# Side-chain choices in a minibinder for a bacterial N-acetyltransferase domain

The target is a bacterial N-acetyltransferase domain-containing protein.

Target sequence: MARDRLPVRSLREEDLAAVVRIDRKLTGFDRSAYYAAKFREVLVESGIRVSLVAEEDGIVNGFIMARVDFGEFGQVETSAVIDTIGVHPAFGGSGIGHALLSQLLLNLSTLQVETVLVQLSQENFTLQRFLHARGFVQSQRLVLAREIR

Starting minibinder sequence: SEEFIKINLRKLFRLMKKVKGNEEARKELREVIEILLDGDIEEYKKKLMKFLKKHLPPYAKEF

Here is the predicted structure of the unmutated complex.
Amino acid sequence: MARDRLPVRSLREEDLAAVVRIDRKLTGFDRSAYYAAKFREVLVESGIRVSLVAEEDGIVNGFIMARVDFGEFGQVETSAVIDTIGVHPAFGGSGIGHALLSQLLLNLSTLQVETVLVQLSQENFTLQRFLHARGFVQSQRLVLAREIR
Amino acid sequence: SEEFIKINLRKLFRLMKKVKGNEEARKELREVIEILLDGDIEEYKKKLMKFLKKHLPPYAKEF
């Protein structure tokens, strides 16, 4: 079973259609515009590329998109933010999400990133359980919002 | 259905191994897999049968 289901590689520009397909199957919405902008952010504008896809025989079946934040004011508080993670539902239960996250965490550790953050909907219980099983805990930070008019 | 898609995916990846070294067949099979992943079952069945008759006729009865 070694490596049959674990070829994880860096995200490429050509992966956009597959990522949008996976996201549409997971959410029911066409978020092509969001992902087109996010791809530009993580592949063209970012100096550090950490986003990954899972691929089997040329078929992308999962992704994790993340970015690394270096601190301001000359002090490095390195953290990463996972923007999205998804596995095509037909590949659910096959360990792909585990492989993507494990490889991301290894790569972030190699880059000496100290913390990874992710924001989720309170109602995304499946992703919350997945992340908790992988050592994620609720942070001590609050996210507060105010409408701008 | 989801169970139909999962069962067929397992079979299709096994077929991918049967056409190892035949890049034309592997490319065509990827296209068939992507149609299945889009959820277009009618088109998937049509394209799969064409693929099997062209590249792997003995396996057509497994689907």
């Amino acid at each position: 079973m070694a490596r049959d289901r674990l070829p994880v590689r860096s995200l490429r520009e050509e992966d956009l259609a597959a990522v949008v397909r996976i996201d549409r199957k997971l959410t029911g919405f066409d978020r092509s515009a969001y992902y087109a902008a996010k791809f530009r952010e993580v592949l063209v504008e970012s100096g550090i590329r950490v986003s990954l896809v899972a691929e089997e025989d040329g078929i992308v079946n999962g992704f994790i998109m993340a970015r690394v934040d270096f601190g301001e004011f000359g002090q490095v508080e390195t953290s990463a933010v996972i923007d999205t993670i998804g596995v095509h539902p037909a590949f659910g239960g096959s360990g792909i999400g585990h492989a993507l996250l494990s490889q991301l965490l290894l790569n972030l550790s190699t880059l000496q990133v100290e913390t990874v953050l992710v924001q989720l909907s309170q109602e995304n219980f499946t992703l919350q359980r997945f992340l908790h099983a992988r050592g994620f805990v609720q942070s001590q930070r609050l996210v507060l919002a105010r409408e701008i008019r | 259905s989801e169970e139909f898609i999962k069962i067929n995916l397992r079979k299709l990846f096994r077929l991918m191994k049967k056409v190892k070294g035949n890049e034309e067949a592997r490319k065509e099979l990827r296209e068939v897999i992507e149609i299945l992943l889009d959820g277009d079952i009618e088109e998937y069945k049509k394209k799969l049968m064409k693929f099997l008759k062209k590249h792997l006729p003995p396996y057509a009865k497994e689907f």

All structures and outcomes described here are computed predictions, and none has been measured in an experiment.

## The second helix and the target's charged residues

The first candidate, R26N/L37W/D38Q, is predicted to bind much more weakly than the starting design. Before the change, binder Arg26 forms a salt bridge with target Asp57, and binder Asp38 pairs with target Arg21 and Arg24. Binder Leu37 rests against target His88 and Phe91. The substitutions remove both charges and insert a bulky indole ring, and the binder can no longer be placed reliably on the target. Their effects cannot be separated here. The starting design remains the parent, meaning the best design so far, on which the next candidate is built.

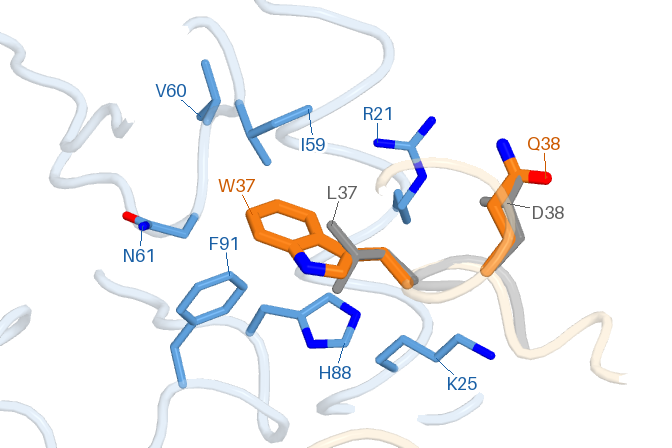
L37W/D38Q laid onto the parent's pose near target Arg21, Lys25, His88 and Phe91, with old side chains in gray, new ones in orange and target residues in blue. Each close-up shows one of several predicted models, with close polar atoms joined by dashes; the text counts only contacts that most of the models share.

D38L alone is also predicted to bind far more weakly, again without a dependable bound structure. Leucine resembles aspartate in its branching but has no charge to offer target Arg21 and Arg24. This suggests that the carboxylate is what matters at binder position 38.

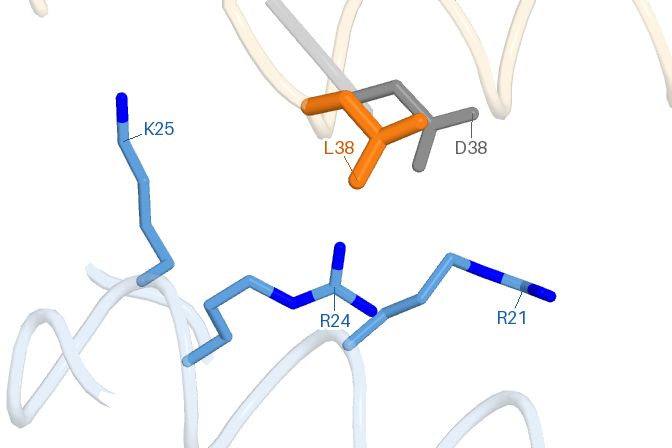
D38L beside target Arg21, Arg24 and Lys25.

## The binder's amino terminus

With E2M, the candidate is predicted to bind more tightly, and it becomes the parent. Binder Glu2, at the start of the first helix, only grazes target Pro89, whereas Met2 lies against both Pro89 and Ala90. These target loop residues have nonpolar side chains, so a flexible hydrophobic partner probably suits them better than a carboxylate, which prefers to stay in water.

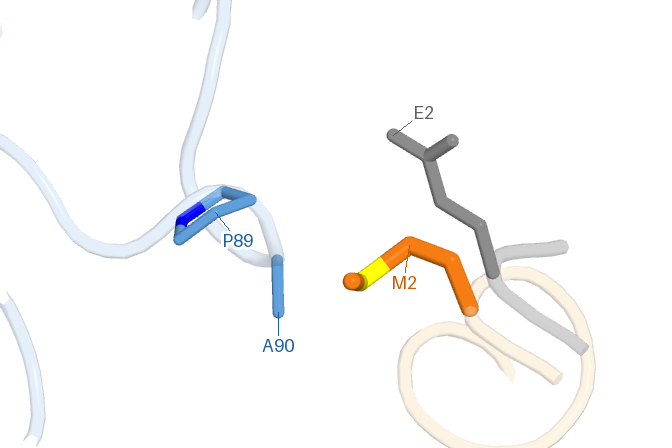
E2M next to target Pro89 and Ala90.

## Facing the target helix around Arg21

E34W is predicted to bind much more tightly and is carried forward with E2M. In the parent, binder Glu34 leans on target Arg21. Trp34 keeps that contact and also reaches target Ala18 in the same helix and Ile59 in a strand. A broad, flat indole can cover both aliphatic side chains and the length of an arginine, and spanning helix and strand in this way is a likely source of the gain.

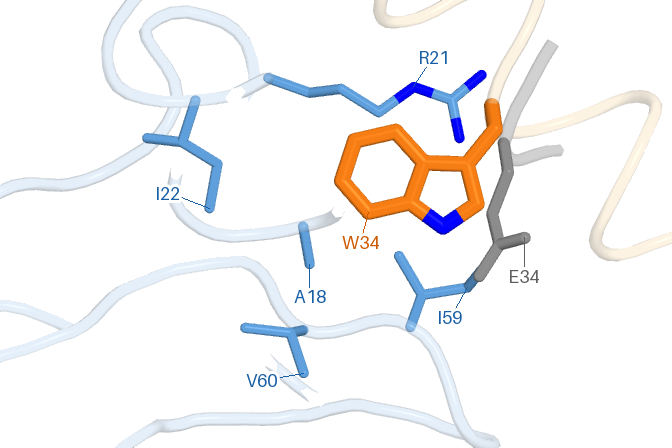
E34W among target Ala18, Arg21, Ile22, Ile59 and Val60.

The D38V candidate is predicted to bind far more weakly than this new parent. Binder Val38 still touches target Arg21, but the salt bridge is gone. Neighboring contacts shift as well: binder Leu37 meets target Arg21, and binder Trp34 gains target Ala17 while losing Ile59. The new packing apparently cannot make up for the missing charge pair and the lost hold on the strand.

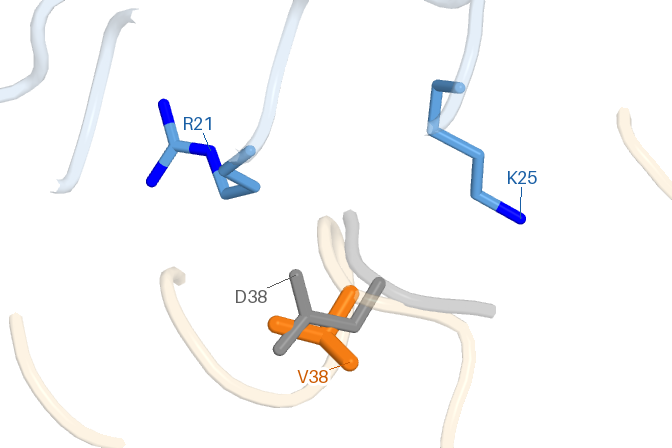
D38V with target Arg21 and Lys25.

## The first helix and the target loops

Together, K6Y/F13H/R26S give a candidate predicted to bind much more weakly. Binder Lys6 lies on target Ala90 in the parent, and binder Arg26 pairs with target Asp57, but neither Tyr6 nor Ser26 keeps a stable contact. Binder Phe13 covers target Glu56, Asp57, Ile59 and Phe91, whereas the more polar His13 only hydrogen-bonds to Asp57. Binder Arg30 also loses its hydrogen bond to the Asp57 backbone. The new bond seems poor compensation for all this, though no one substitution can be blamed.

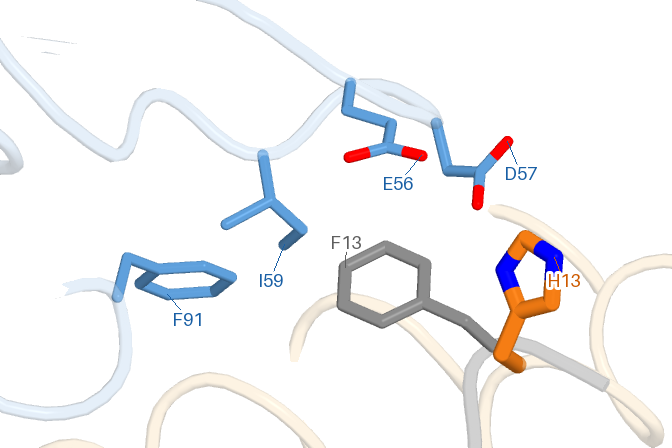
F13H near target Glu56, Asp57, Ile59 and Phe91.

K6R leaves predicted binding about the same and is not kept. Binder Arg6 touches target Ala90 as the lysine does, and adds hydrogen bonds to the backbone of target Pro89 and Ala90. Such bonds often just replace bonds to water, which may be why they bring no clear benefit.

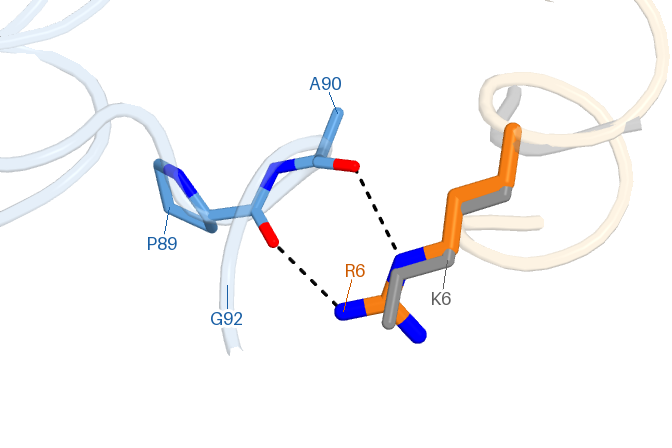
K6R alongside target Pro89, Ala90 and Gly92.

## The end of the second helix

D38S is predicted to bind far more weakly. The short, neutral binder Ser38 merely brushes target Lys25 and cannot replace the salt bridge to target Arg21. Since serine fares poorly just as leucine and valine do, polarity alone seems insufficient, and negative charge is the likelier requirement.

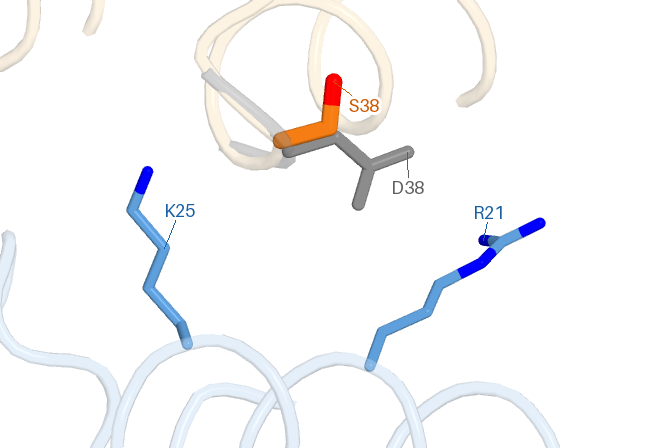
D38S near target Arg21 and Lys25.

With W34M, the design is again predicted to bind much more weakly. Binder Met34 retains contact with target Arg21 and Ile59 but misses Ala18. Both side chains are hydrophobic, so the advantage of tryptophan probably lies in its larger, more rigid surface.

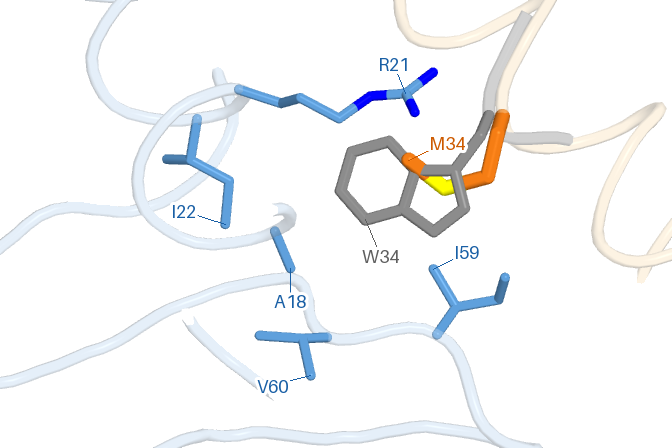
W34M facing target Ala18, Arg21, Ile22 and Ile59.

G39F is predicted to bind about as tightly as the parent, which stays in place. Binder Gly39, in the loop after the second helix, scarcely reaches target Lys25, while Phe39 settles against target Lys25 and His88. The contacts do not explain why this extra packing gains nothing.

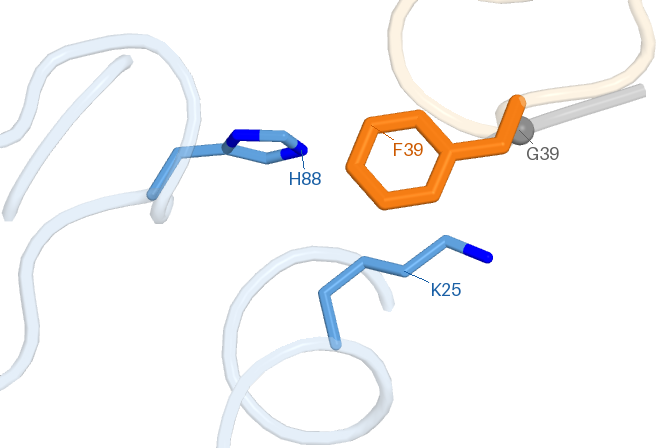
G39F beside target Lys25 and His88.

## Along both helices

N8E/R10P/M16L is predicted to bind more tightly, and all three substitutions join E2M and E34W in the parent. Binder positions 8 and 10 have no lasting contact with the target before or after, and binder Leu16 rests on target Asp57 just as Met16 does. The new contacts arise elsewhere: binder Arg30 gains a salt bridge to target Asp57, and binder Trp34 extends to target Ile22. A small change in how the binder sits could account for this, but its cause is not isolated. In particular, the result does not show that proline, which usually disrupts a helix, is itself helpful.

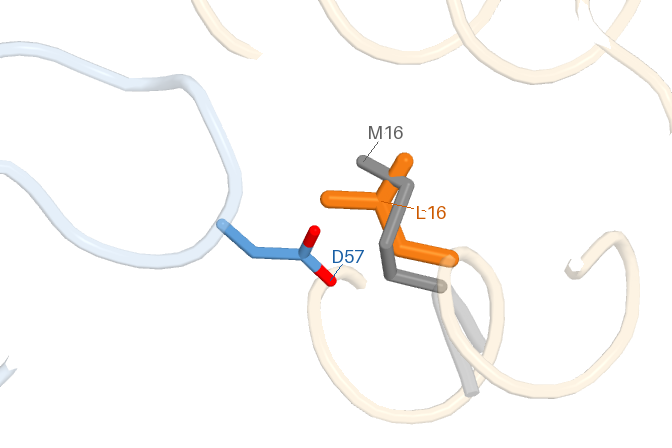
M16L next to target Asp57.

The R26L/L37Q/D38S candidate is predicted to bind far more weakly, and no trustworthy bound arrangement emerges. It removes the charges that pair with target Asp57 and Arg21, and puts a polar amide where binder Leu37 meets the rings of target His88 and Phe91. D38S is already very damaging alone in an earlier parent, so this result says little about the other two substitutions.

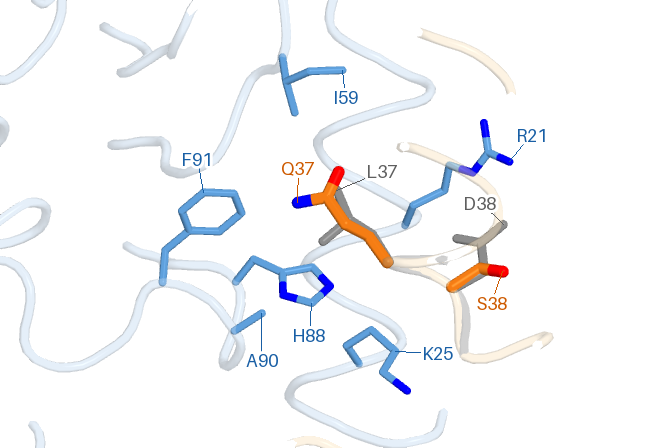
L37Q/D38S laid onto the parent's pose, with target Arg21, Lys25, His88 and Phe91.

## Beside target Pro89 and Ala90

I5Q makes no clear difference to predicted binding and is not retained. Both isoleucine and glutamine at binder position 5 only skim target Ala90, although binder Leu9 now touches that residue too. Position 5 appears peripheral enough to accept either a nonpolar or a polar side chain.

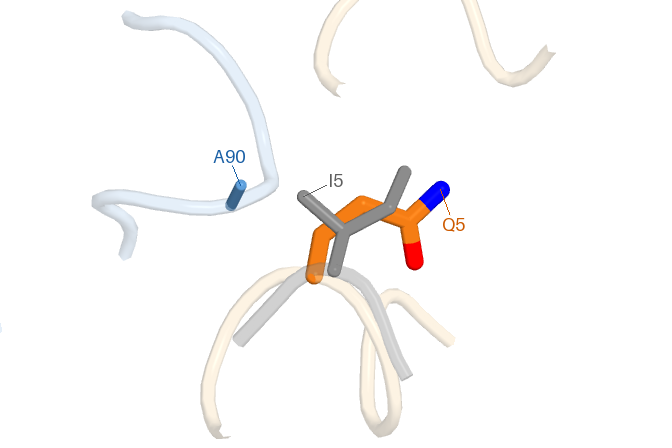
I5Q near target Ala90.

M2L is likewise predicted to bind about equally well, so the parent keeps Met2. Binder Leu2 covers the same target residues, Pro89 and Ala90. This fits a site that favors a hydrophobic side chain without demanding an exact shape.

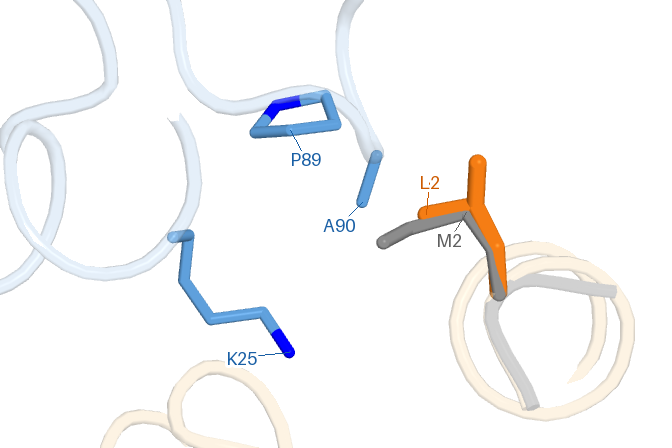
M2L with target Lys25, Pro89 and Ala90.

## From target Arg21 to the Asp57 loop

W34R is predicted to bind more weakly. Binder Arg34 still lies against target Arg21 and Ile59 and adds a hydrogen bond to the backbone of target Gly58. However, it gives up target Ala18 and Ile22 and brings a positive charge close to Arg21. Lost coverage and repulsion plausibly outweigh both the new bond and the packing gained elsewhere, by binder Ile5 on target Ala90 and binder Asp38 on target Arg21.

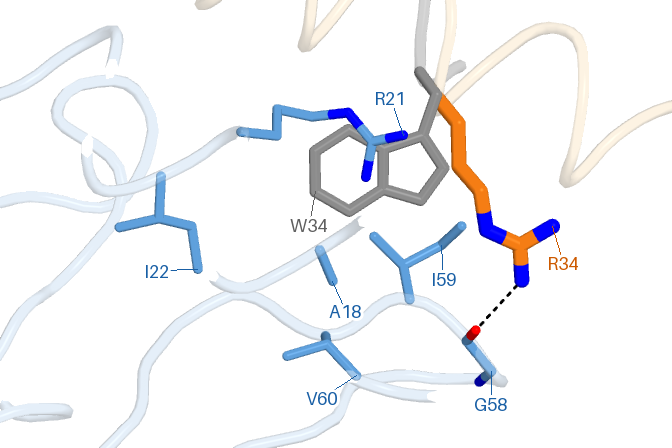
W34R among target Ala18, Arg21, Ile22, Gly58 and Ile59.

For R30H, predicted binding is essentially unchanged, and the parent keeps Arg30. Binder His30 loses the salt bridge to target Asp57 but preserves the hydrogen bond to its backbone and the packing against target Gly58 and Ile59. These shared contacts may matter more here than charge. The contrast with binder Asp38 suggests that salt bridges differ greatly in value.

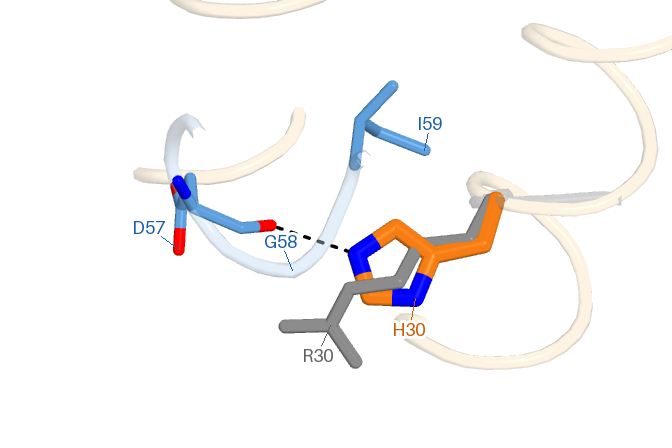
R30H beside target Asp57, Gly58 and Ile59.

L16M/R26K/W34L is predicted to bind much more weakly. Binder Met16 still touches target Asp57, but binder Lys26 fails to hold it despite keeping a positive charge, and binder Arg30 loses its salt bridge there too. Binder Leu34 meets target Arg21 and Ile59 without reaching Ala18 or Ile22. That reduced footprint echoes W34M, although the lost charge pairs may contribute as well.

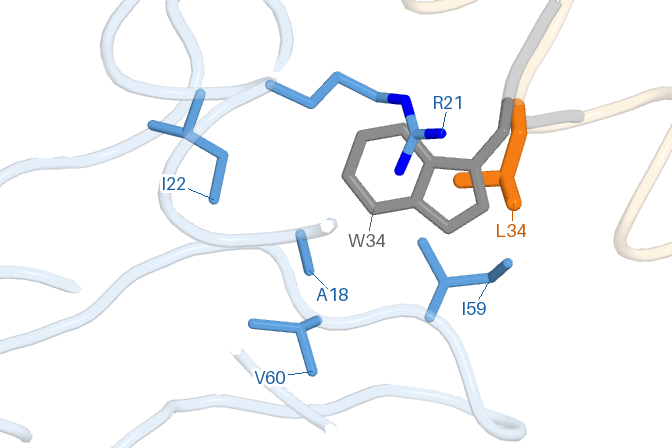
W34L facing target Ala18, Arg21, Ile22 and Ile59.

With L16D, the candidate is predicted to bind far more weakly. Where binder Leu16 offers neutral packing against target Asp57, Asp16 sets one negative charge beside another. Binder Arg26 and Arg30 both lose their salt bridges to Asp57, and binder Phe13 loses target Ile59. Local repulsion seems to unsettle the surrounding network.

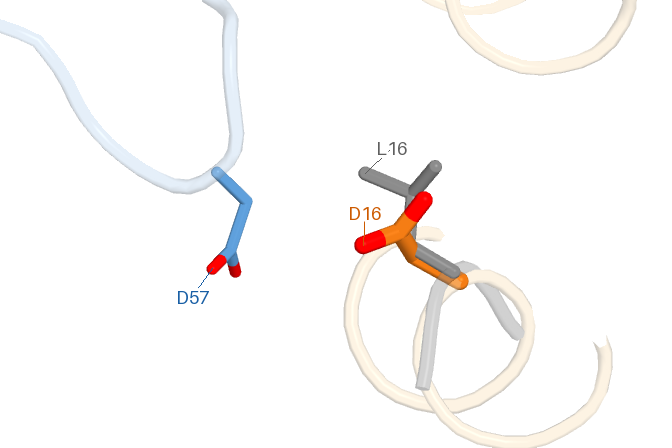
L16D next to target Asp57.

## The interface as a whole

The best design carries E2M/N8E/R10P/M16L/E34W. It is predicted to bind much more tightly than the starting design, and its interface is modelled with confidence.

Final minibinder sequence: SMEFIKIELPKLFRLLKKVKGNEEARKELREVIWILLDGDIEEYKKKLMKFLKKHLPPYAKEF

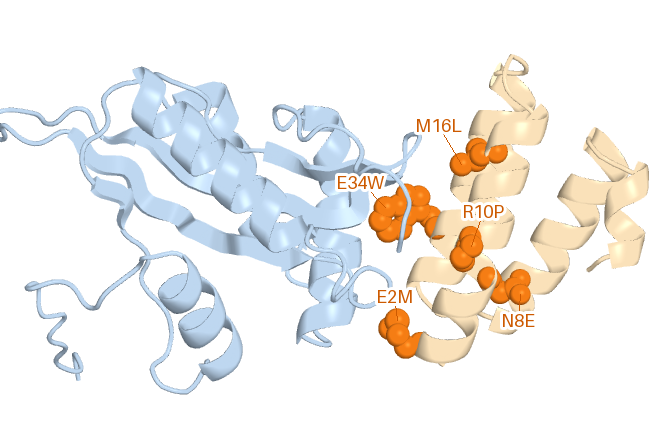
The whole final complex, with the target in pale blue, the binder in pale orange and side chains that differ from the start as orange spheres.

Against the target helix, the predictions favor a large aromatic side chain at binder position 34 and a negative charge at position 38. Tryptophan spans target Ala18, Arg21, Ile22 and Ile59, while aspartate pairs with Arg21. Smaller or charged residues at 34 and neutral residues at 38 are best avoided.

Around target Asp57, the favored design has a nonpolar residue at binder position 16, where aspartate is strongly disfavored. Binder position 30 accepts arginine or histidine, each able to pack and to hydrogen-bond to the target backbone. Binder Phe13, Arg26 and, near target His88 and Phe91, Leu37 look worth preserving, although they are changed only in combinations.

At target Pro89 and Ala90, the predictions favor methionine or leucine over glutamate at binder position 2. The single substitutions at binder positions 5, 6 and 39 are tolerated but bring no clear predicted gain, even where they add contacts.